Fitting a nanobody to an aldehyde ferredoxin oxidoreductase domain

How do you cover a greasy patch of protein that has charges mixed into it? Nonpolar side chains gain from being buried, while charged ones need water or a polar partner. That is the problem at this mostly helical site on a bacterial aldehyde ferredoxin oxidoreductase C-terminal domain-containing protein. All structures and effects on binding here are computational predictions, with nothing measured.

The target: MPWNDVVHPKNAESDEPSKIPHHVQNYVDVYSAVTGREVTNQDLVDMSERVYNLQRVFNIRLGYGLRDHDAIPYRSAGPVTEEEYESRAERYDKQLREWLDLNPDEMTIEEKMKTHREYRVDRYEKLIDAVYARRGWNNNGVPTVEKLKSLGIDYPDVVAVVEEHL

The starting nanobody: QVQLVESGGGSAQPGGSLRLSCAVSGSIAFIINVGWFRQAPGKQRELVARIYSIPGKANYADSVKGRFTISRDNGWNTVYLQSNSLKPEDSAVYYCNVKDRDVFTEEKSEYWGQGTQVTVSS

Predicted starting complex, target first:
Amino acid sequence: MPWNDVVHPKNAESDEPSKIPHHVQNYVDVYSAVTGREVTNQDLVDMSERVYNLQRVFNIRLGYGLRDHDAIPYRSAGPVTEEEYESRAERYDKQLREWLDLNPDEMTIEEKMKTHREYRVDRYEKLIDAVYARRGWNNNGVPTVEKLKSLGIDYPDVVAVVEEHL
Amino acid sequence: QVQLVESGGGSAQPGGSLRLSCAVSGSIAFIINVGWFRQAPGKQRELVARIYSIPGKANYADSVKGRFTISRDNGWNTVYLQSNSLKPEDSAVYYCNVKDRDVFTEEKSEYWGQGTQVTVSS
Repeated sequence: MPWNDVVHPKNAESDEPSKIPHHVQNYVDVYSAVTGREVTNQDLVDMSERVYNLQRVFNIRLGYGLRDHDAIPYRSAGPVTEEEYESRAERYDKQLREWLDLNPDEMTIEEKMKTHREYRVDRYEKLIDAVYARRGWNNNGVPTVEKLKSLGIDYPDVVAVVEEHL
Repeated sequence: QVQLVESGGGSAQPGGSLRLSCAVSGSIAFIINVGWFRQAPGKQRELVARIYSIPGKANYADSVKGRFTISRDNGWNTVYLQSNSLKPEDSAVYYCNVKDRDVFTEEKSEYWGQGTQVTVSS
């Protein structure tokens, strides 16, 4: 759940501010009332995991949804122009000192911008690695057959897609 | 728990060379930098060389510039200090130092090895 909000911005963007604190419990209560089925918070989490793994496989089948599509957007990886850097230079210089133990006074603005971009890309890639490992996906973002089996979604056509990319 | 094990120390003649190695093991999510420090008897521990993972630059103490080179393998499993043109004043216990940052919590941690002795005959 937290990694969907960090790594998958569309899910985070769909949360309304007034609804962000709403728990799985509220969804459980509505789902139970509408369907006539008793479900737990864990049941909704499990259902969500099945859905996003199936959606991932569908995207892979369509030629999307691999690691290249999870990469950090260029404009999110740091300042793009020297003017952008200079507009917030105190903040960017502080980040170089605090994040990387560097001395920005010994760096050109070009070096500082390149370093910011390199760090943000590298950190994001490491976060992706950790999320993939936690989700049971390989290092290219493909759900493993073991993961699909554990979720009960190892249908033959789904397995065929992931096996082409494992 | 991160562990650092130095090796490659020993005796050398003036003008000789030694290659120190620091084997890095354990779980490290993000290395900020790796440094080599040294401490001679009766002196304070001093920085010899440091390599930053990003932007990949190395810094050296003035006393070793042009003689020592810090490097690492692609995976940061081993960091090296190639020590050329050794002088008696280079004699010290050399320590490996790693600073890292947890990917999720962003907490910084610092680790030290046990040290390896370098002795350059006078």

Numbering is sequential along each chain and follows no antibody scheme. Each mutant is built from and compared with the running best, initially the starting nanobody.

F30W with I54R: keep or toss, as far as binding goes? Prediction: Either. Binding is about the same, so the running best stands. In CDR1, Trp30 keeps phenylalanine's contacts with target Leu100, Tyr119 and Lys126 and adds a hydrogen bond to Asp122. In CDR2, Arg54 gives up isoleucine's packing against target Leu100 and Tyr119 but forms salt bridges with Glu118 and Asp122. The polar gains may simply offset the lost nonpolar contact.

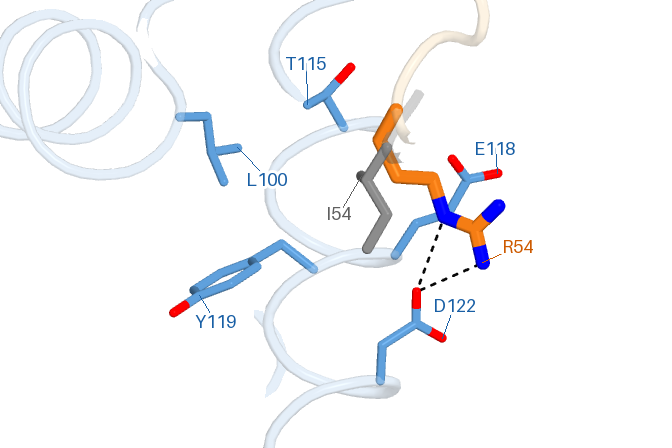
I54R near target Leu100, Glu118, Tyr119 and Asp122, with the old side chain gray, the new one orange and target residues blue. Each close-up shows one of several predicted models, with close polar atoms joined by dashes; only those that persist from model to model count as bonds in the text.

Is binding preserved, improved or reduced following A29L and R101H? Prediction: Preserved, and neither change is adopted. Binder position 29 only grazes target Lys126 either way. In CDR3, His101 rests on target Trp99 and hydrogen bonds to Tyr119 just as arginine does, suggesting that either flat, nitrogen-bearing group can do this job.

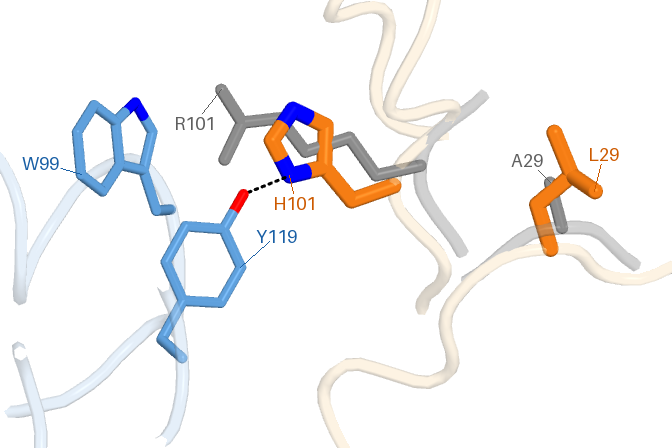
R101H and A29L, with target Trp99 and Tyr119.

Is there any binding benefit from F30M, I32Y and I54K? Prediction: No benefit, no harm, so the running best stays. The binder's Met30 trades target Leu100 for Arg123, its Tyr32 loses target Asp101, and its Lys54 loses target Tyr119. Perhaps in compensation, binder Tyr52 reaches target Leu100, and binder Arg101 hydrogen bonds to the backbone of target Glu98.

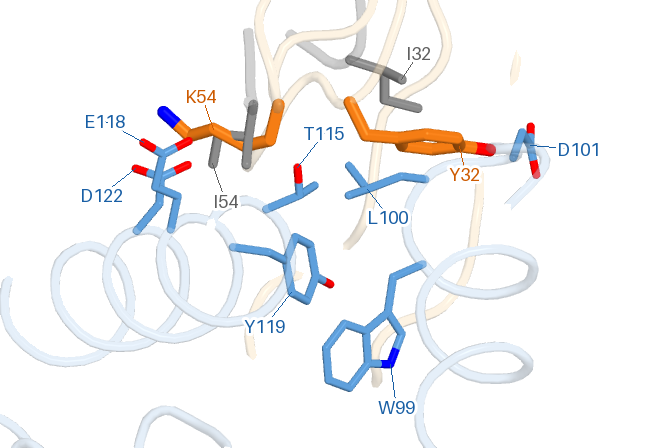
I54K and I32Y, with target Leu100, Asp101, Glu118 and Asp122.

How is binding affected by F30L, P55F and E106D? Prediction: Negatively. Binder Leu30 meets target Arg123 but loses the ring's contacts with Leu100 and Tyr119. Binder Phe55 lies against target Lys114 and Thr115, whereas proline covers Leu102. The shorter Asp106 in CDR3 still pairs with target Arg123. Lost cover over the target's leucines is a plausible cost, though no single change can be blamed.

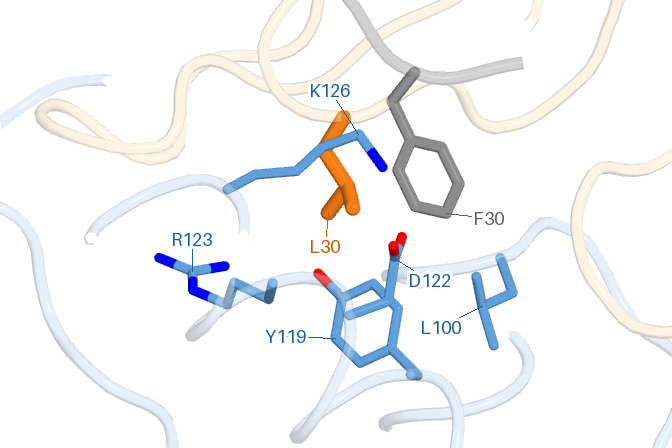
F30L, with target Leu100, Tyr119, Arg123 and Lys126.

Is the effect of I54L and V103I on affinity positive, negative or null? Prediction: Positive, and this mutant becomes the running best. Binder Leu54 stays on target Glu118 and Tyr119 while letting go of Leu100 and Asp122. In CDR3, the larger Ile103 retains valine's contacts with target Lys126 and Leu127, and its backbone gains a hydrogen bond to Arg123. A better-seated CDR3 could explain the gain, but the changes are not tested separately.

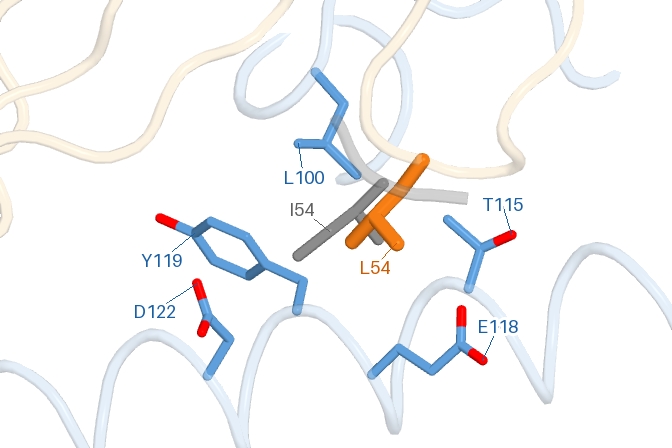
I54L, with target Leu100, Glu118, Tyr119 and Asp122.

Which word fits binding after F104L and K108N, stronger or weaker? Prediction: Neither; about equal, and the running best is unchanged. Binder Leu104 holds target Leu127 but falls short of Ala130. Binder Asn108 keeps the hydrogen bond to the backbone of target Glu98 and loses lysine's salt bridge to Asp101, which picks up a hydrogen bond from binder Asn33. That salt bridge looks dispensable here.

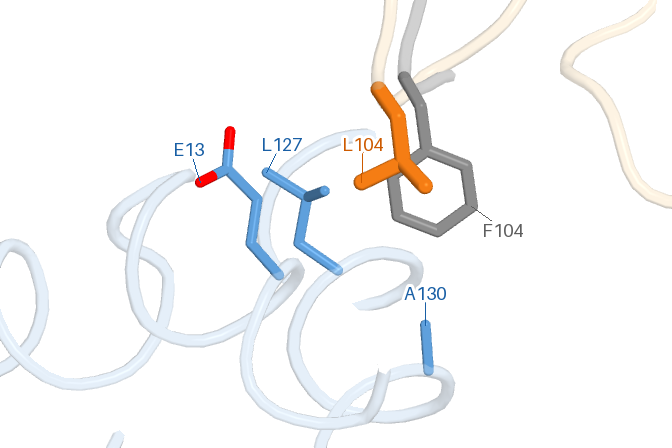
F104L, with target Glu13, Leu127 and Ala130.

L54P, K99N and R101G: keep or toss? Prediction: Toss; binding worsens greatly. The mutant cannot be placed reliably on the target, so only the old contacts offer clues. Binder Leu54 packs against target Glu118 and Tyr119, binder Lys99 pairs with target Asp101, and binder Arg101 engages target Glu98, Trp99 and Tyr119. Replacing them all probably strips away too much, and proline and glycine may also disturb the loops.

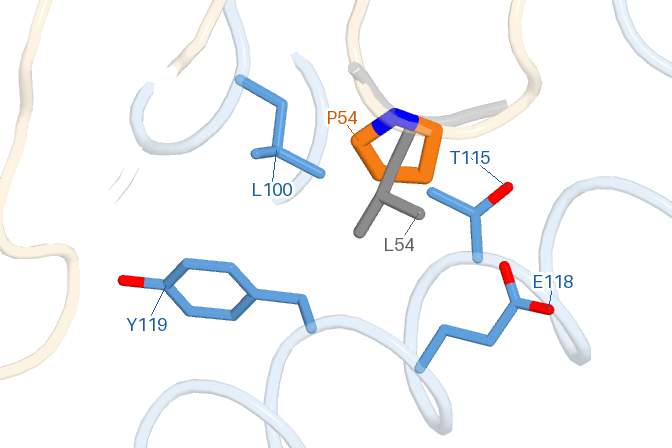
L54P laid onto the running best's pose, with target Leu100, Thr115, Glu118 and Tyr119.

Do Y52N and K108H leave binding preserved, improved or reduced? Prediction: Preserved, with neither carried forward. Binder Asn52 stays against target Leu102 and exchanges tyrosine's packing on Asp101 for a hydrogen bond to the Leu100 backbone. Binder His108 loses the salt bridge to target Asp101, leans on Trp99 and still bonds to the Glu98 backbone. This stretch of target seems to accept several polar arrangements.

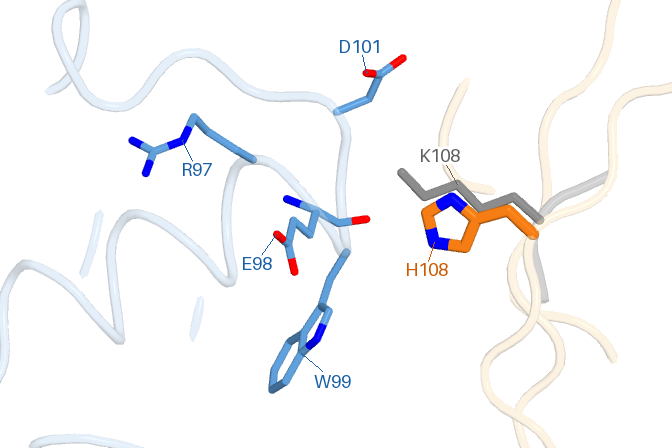
K108H, with target Glu98, Trp99 and Asp101.

Does binding benefit from L54G and F104Y? Prediction: No, the pair is a liability. With no side chain, binder Gly54 loses leucine's packing and only brushes target Thr115 and Glu118. Binder Tyr104 keeps target Leu127 but loses Ala130. Since the earlier Leu104 mutant tolerates that same loss, suspicion leans toward glycine, although tyrosine's hydroxyl may also suit this nonpolar spot poorly.

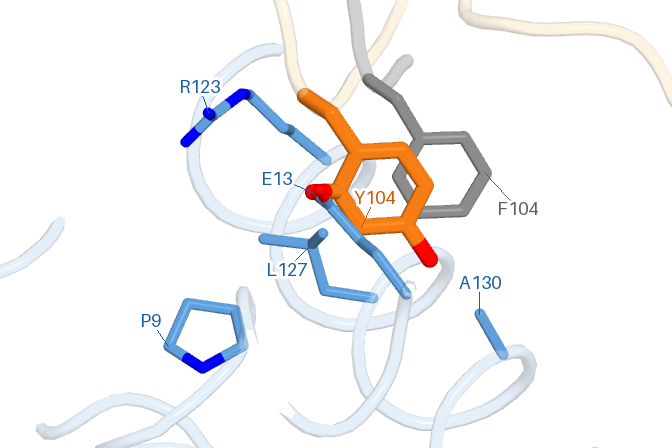
F104Y, with target Arg123, Leu127 and Ala130.

How does binding respond to N33Y, F104E and E106W? Prediction: Negatively. Binder position 33 hardly meets target Asp101 before or after. Binder Glu104 puts a charge where phenylalanine covers target Leu127 and Ala130, and that packing disappears. Binder Trp106 touches target Arg123 but cannot form glutamate's salt bridge, and binder Ile103 loses its hydrogen bond to the same arginine. Together these losses probably loosen CDR3.

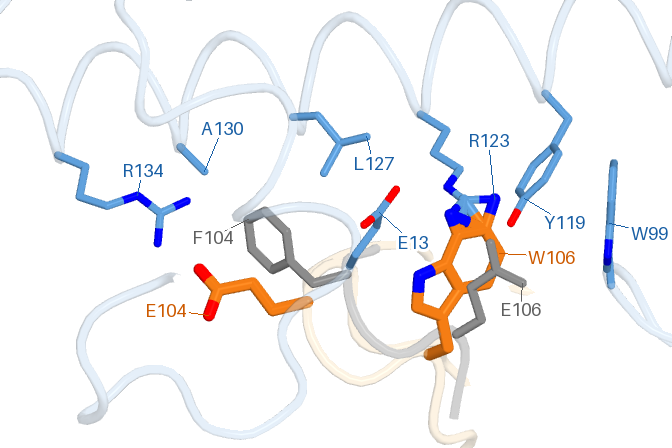
F104E and E106W, with target Arg123, Leu127, Ala130 and Arg134.

Do I32L and L54F have a positive, negative or null effect on affinity? Prediction: Negative. Binder Leu32 keeps target Leu100 and loses Asp101, while binder Phe54 adds target Leu100 and Asp122 to leucine's contacts. The contacts do not readily explain the decline, a reminder that touching more of the target need not mean fitting it better.

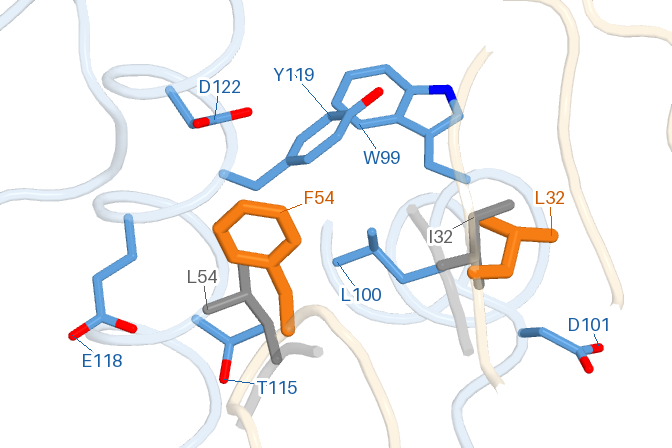
L54F and I32L, with target Leu100, Asp101, Tyr119 and Asp122.

Pick the word for binding with F30K, L54I and P55V: stronger or weaker? Prediction: Much weaker, with no trustworthy bound arrangement. Binder Ile54 merely restores the starting residue, which makes the other changes likelier causes. Lysine replaces the binder's Phe30 ring, which lies on target Leu100, Tyr119, Asp122 and Lys126, and could repel that last residue. Valine replaces a rigid proline that rests on target Leu102.

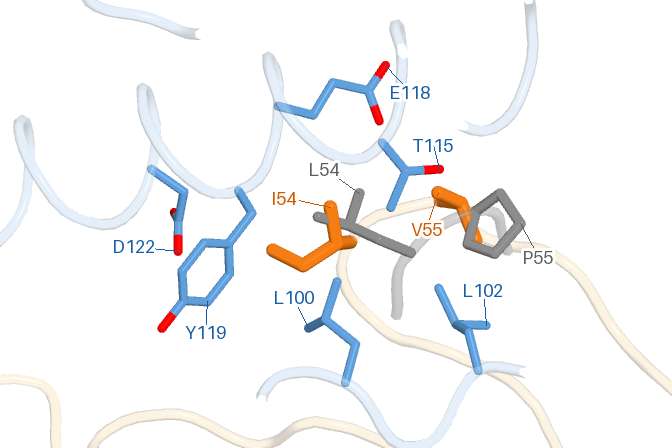
L54I and P55V, with target Leu100, Leu102, Glu118 and Tyr119.

Would you keep or toss I32K, L54Y and R101M? Prediction: Toss; binding worsens sharply. No dependable pose emerges, so any explanation is tentative. Binder Lys32 would bring charge to isoleucine's place on target Leu100, and binder Tyr54 would add bulk beside target Glu118 and Tyr119. Binder Met101 lacks the groups with which arginine hydrogen bonds to target Tyr119 and the Glu98 backbone.

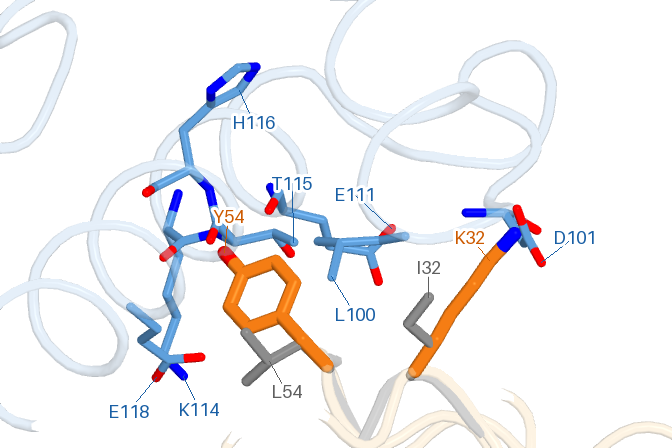
L54Y and I32K laid onto the running best's pose, with target Leu100, Asp101, Thr115 and Glu118.

Is binding preserved, improved or reduced after A29S, I32T and L54V? Prediction: Improved, and all three changes enter the running best. Binder Ser29, like alanine, only skims target Lys126. Binder Thr32 keeps target Leu100 and releases Asp101, which accepts a hydrogen bond from binder Asn33. Binder Val54 retains target Glu118 and Tyr119 and adds Thr115. Compact, branched side chains may let these loops settle better, though the credit belongs to the set.

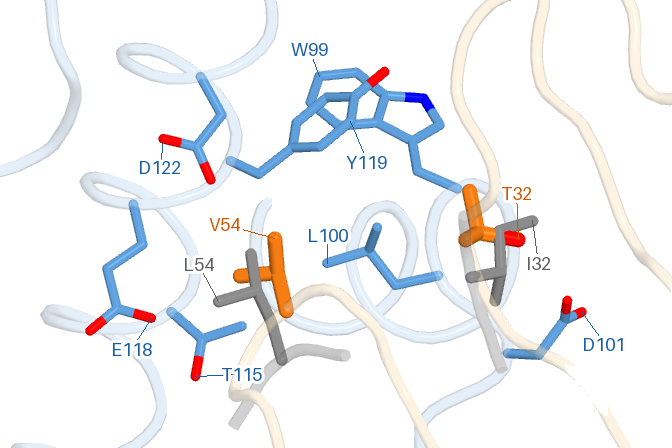
L54V and I32T, with target Leu100, Asp101, Thr115, Glu118 and Tyr119.

Is there a binding benefit from S29M, T32L and K108W? Prediction: None; the combination is a liability. Binder Met29 remains at the fringe of target Lys126. Binder Leu32 makes only glancing contact with target Leu100, where threonine packs against it. Binder Trp108 keeps the bond to the target's Glu98 backbone but loses the Asp101 salt bridge. The Asn108 and His108 mutants lose that bridge harmlessly, so tryptophan's bulk or leucine's fit is the likelier problem.

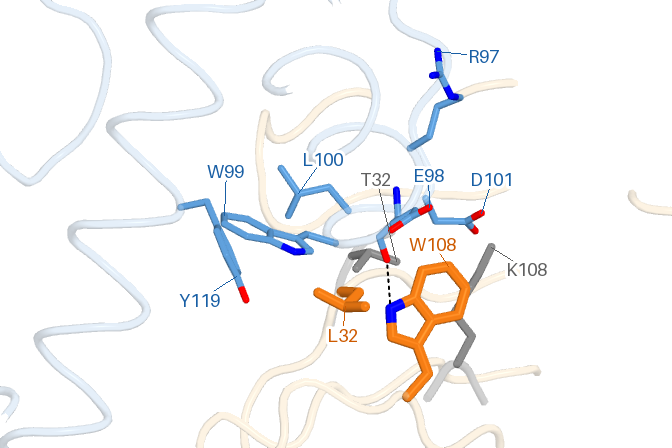
K108W and T32L, with target Glu98, Trp99, Leu100 and Asp101.

The best design overall carries A29S, I32T, I54V and V103I relative to the start. It is predicted to bind far better than the starting nanobody, with moderate confidence in the modelled interface.

Its sequence: QVQLVESGGGSAQPGGSLRLSCAVSGSISFITNVGWFRQAPGKQRELVARIYSVPGKANYADSVKGRFTISRDNGWNTVYLQSNSLKPEDSAVYYCNVKDRDIFTEEKSEYWGQGTQVTVSS

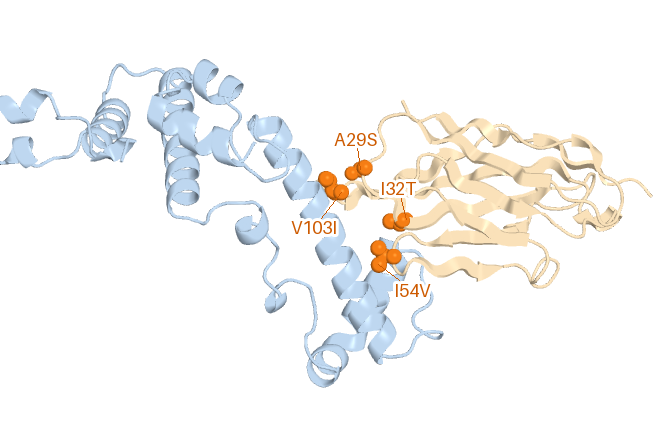
The whole final complex, with the target pale blue, the binder pale orange and side chains that differ from the start as orange spheres.

What does this target want from a binder? The predictions favor nonpolar cover, beginning with a large side chain such as binder Phe30 across target Tyr119, Asp122, Arg123 and Lys126. Binder Tyr52 and Pro55 cover target Leu102, while binder Ile103 and Phe104 cover target Leu127. Compact residues complete the fit, with binder Thr32 on target Leu100 and binder Val54 on target Thr115, Glu118 and Tyr119.

They also favor partners for the site's polar groups: binder Lys99 and Asn33 for target Asp101, binder Glu106 for target Arg123, and arginine or histidine at binder position 101 for target Trp99 and Tyr119. Binder position 108 accepts lysine, asparagine or histidine against the target's Glu98 backbone, and binder position 29 makes little contact.

Because every mutant combines changes, the warnings are provisional. On the binder, the predictions argue against charge at positions 30, 32 and 104, leucine at 32, and glycine, proline or an aromatic ring at 54. They also discourage replacing Pro55 or Glu106, or giving up the hydrogen bonding at position 101.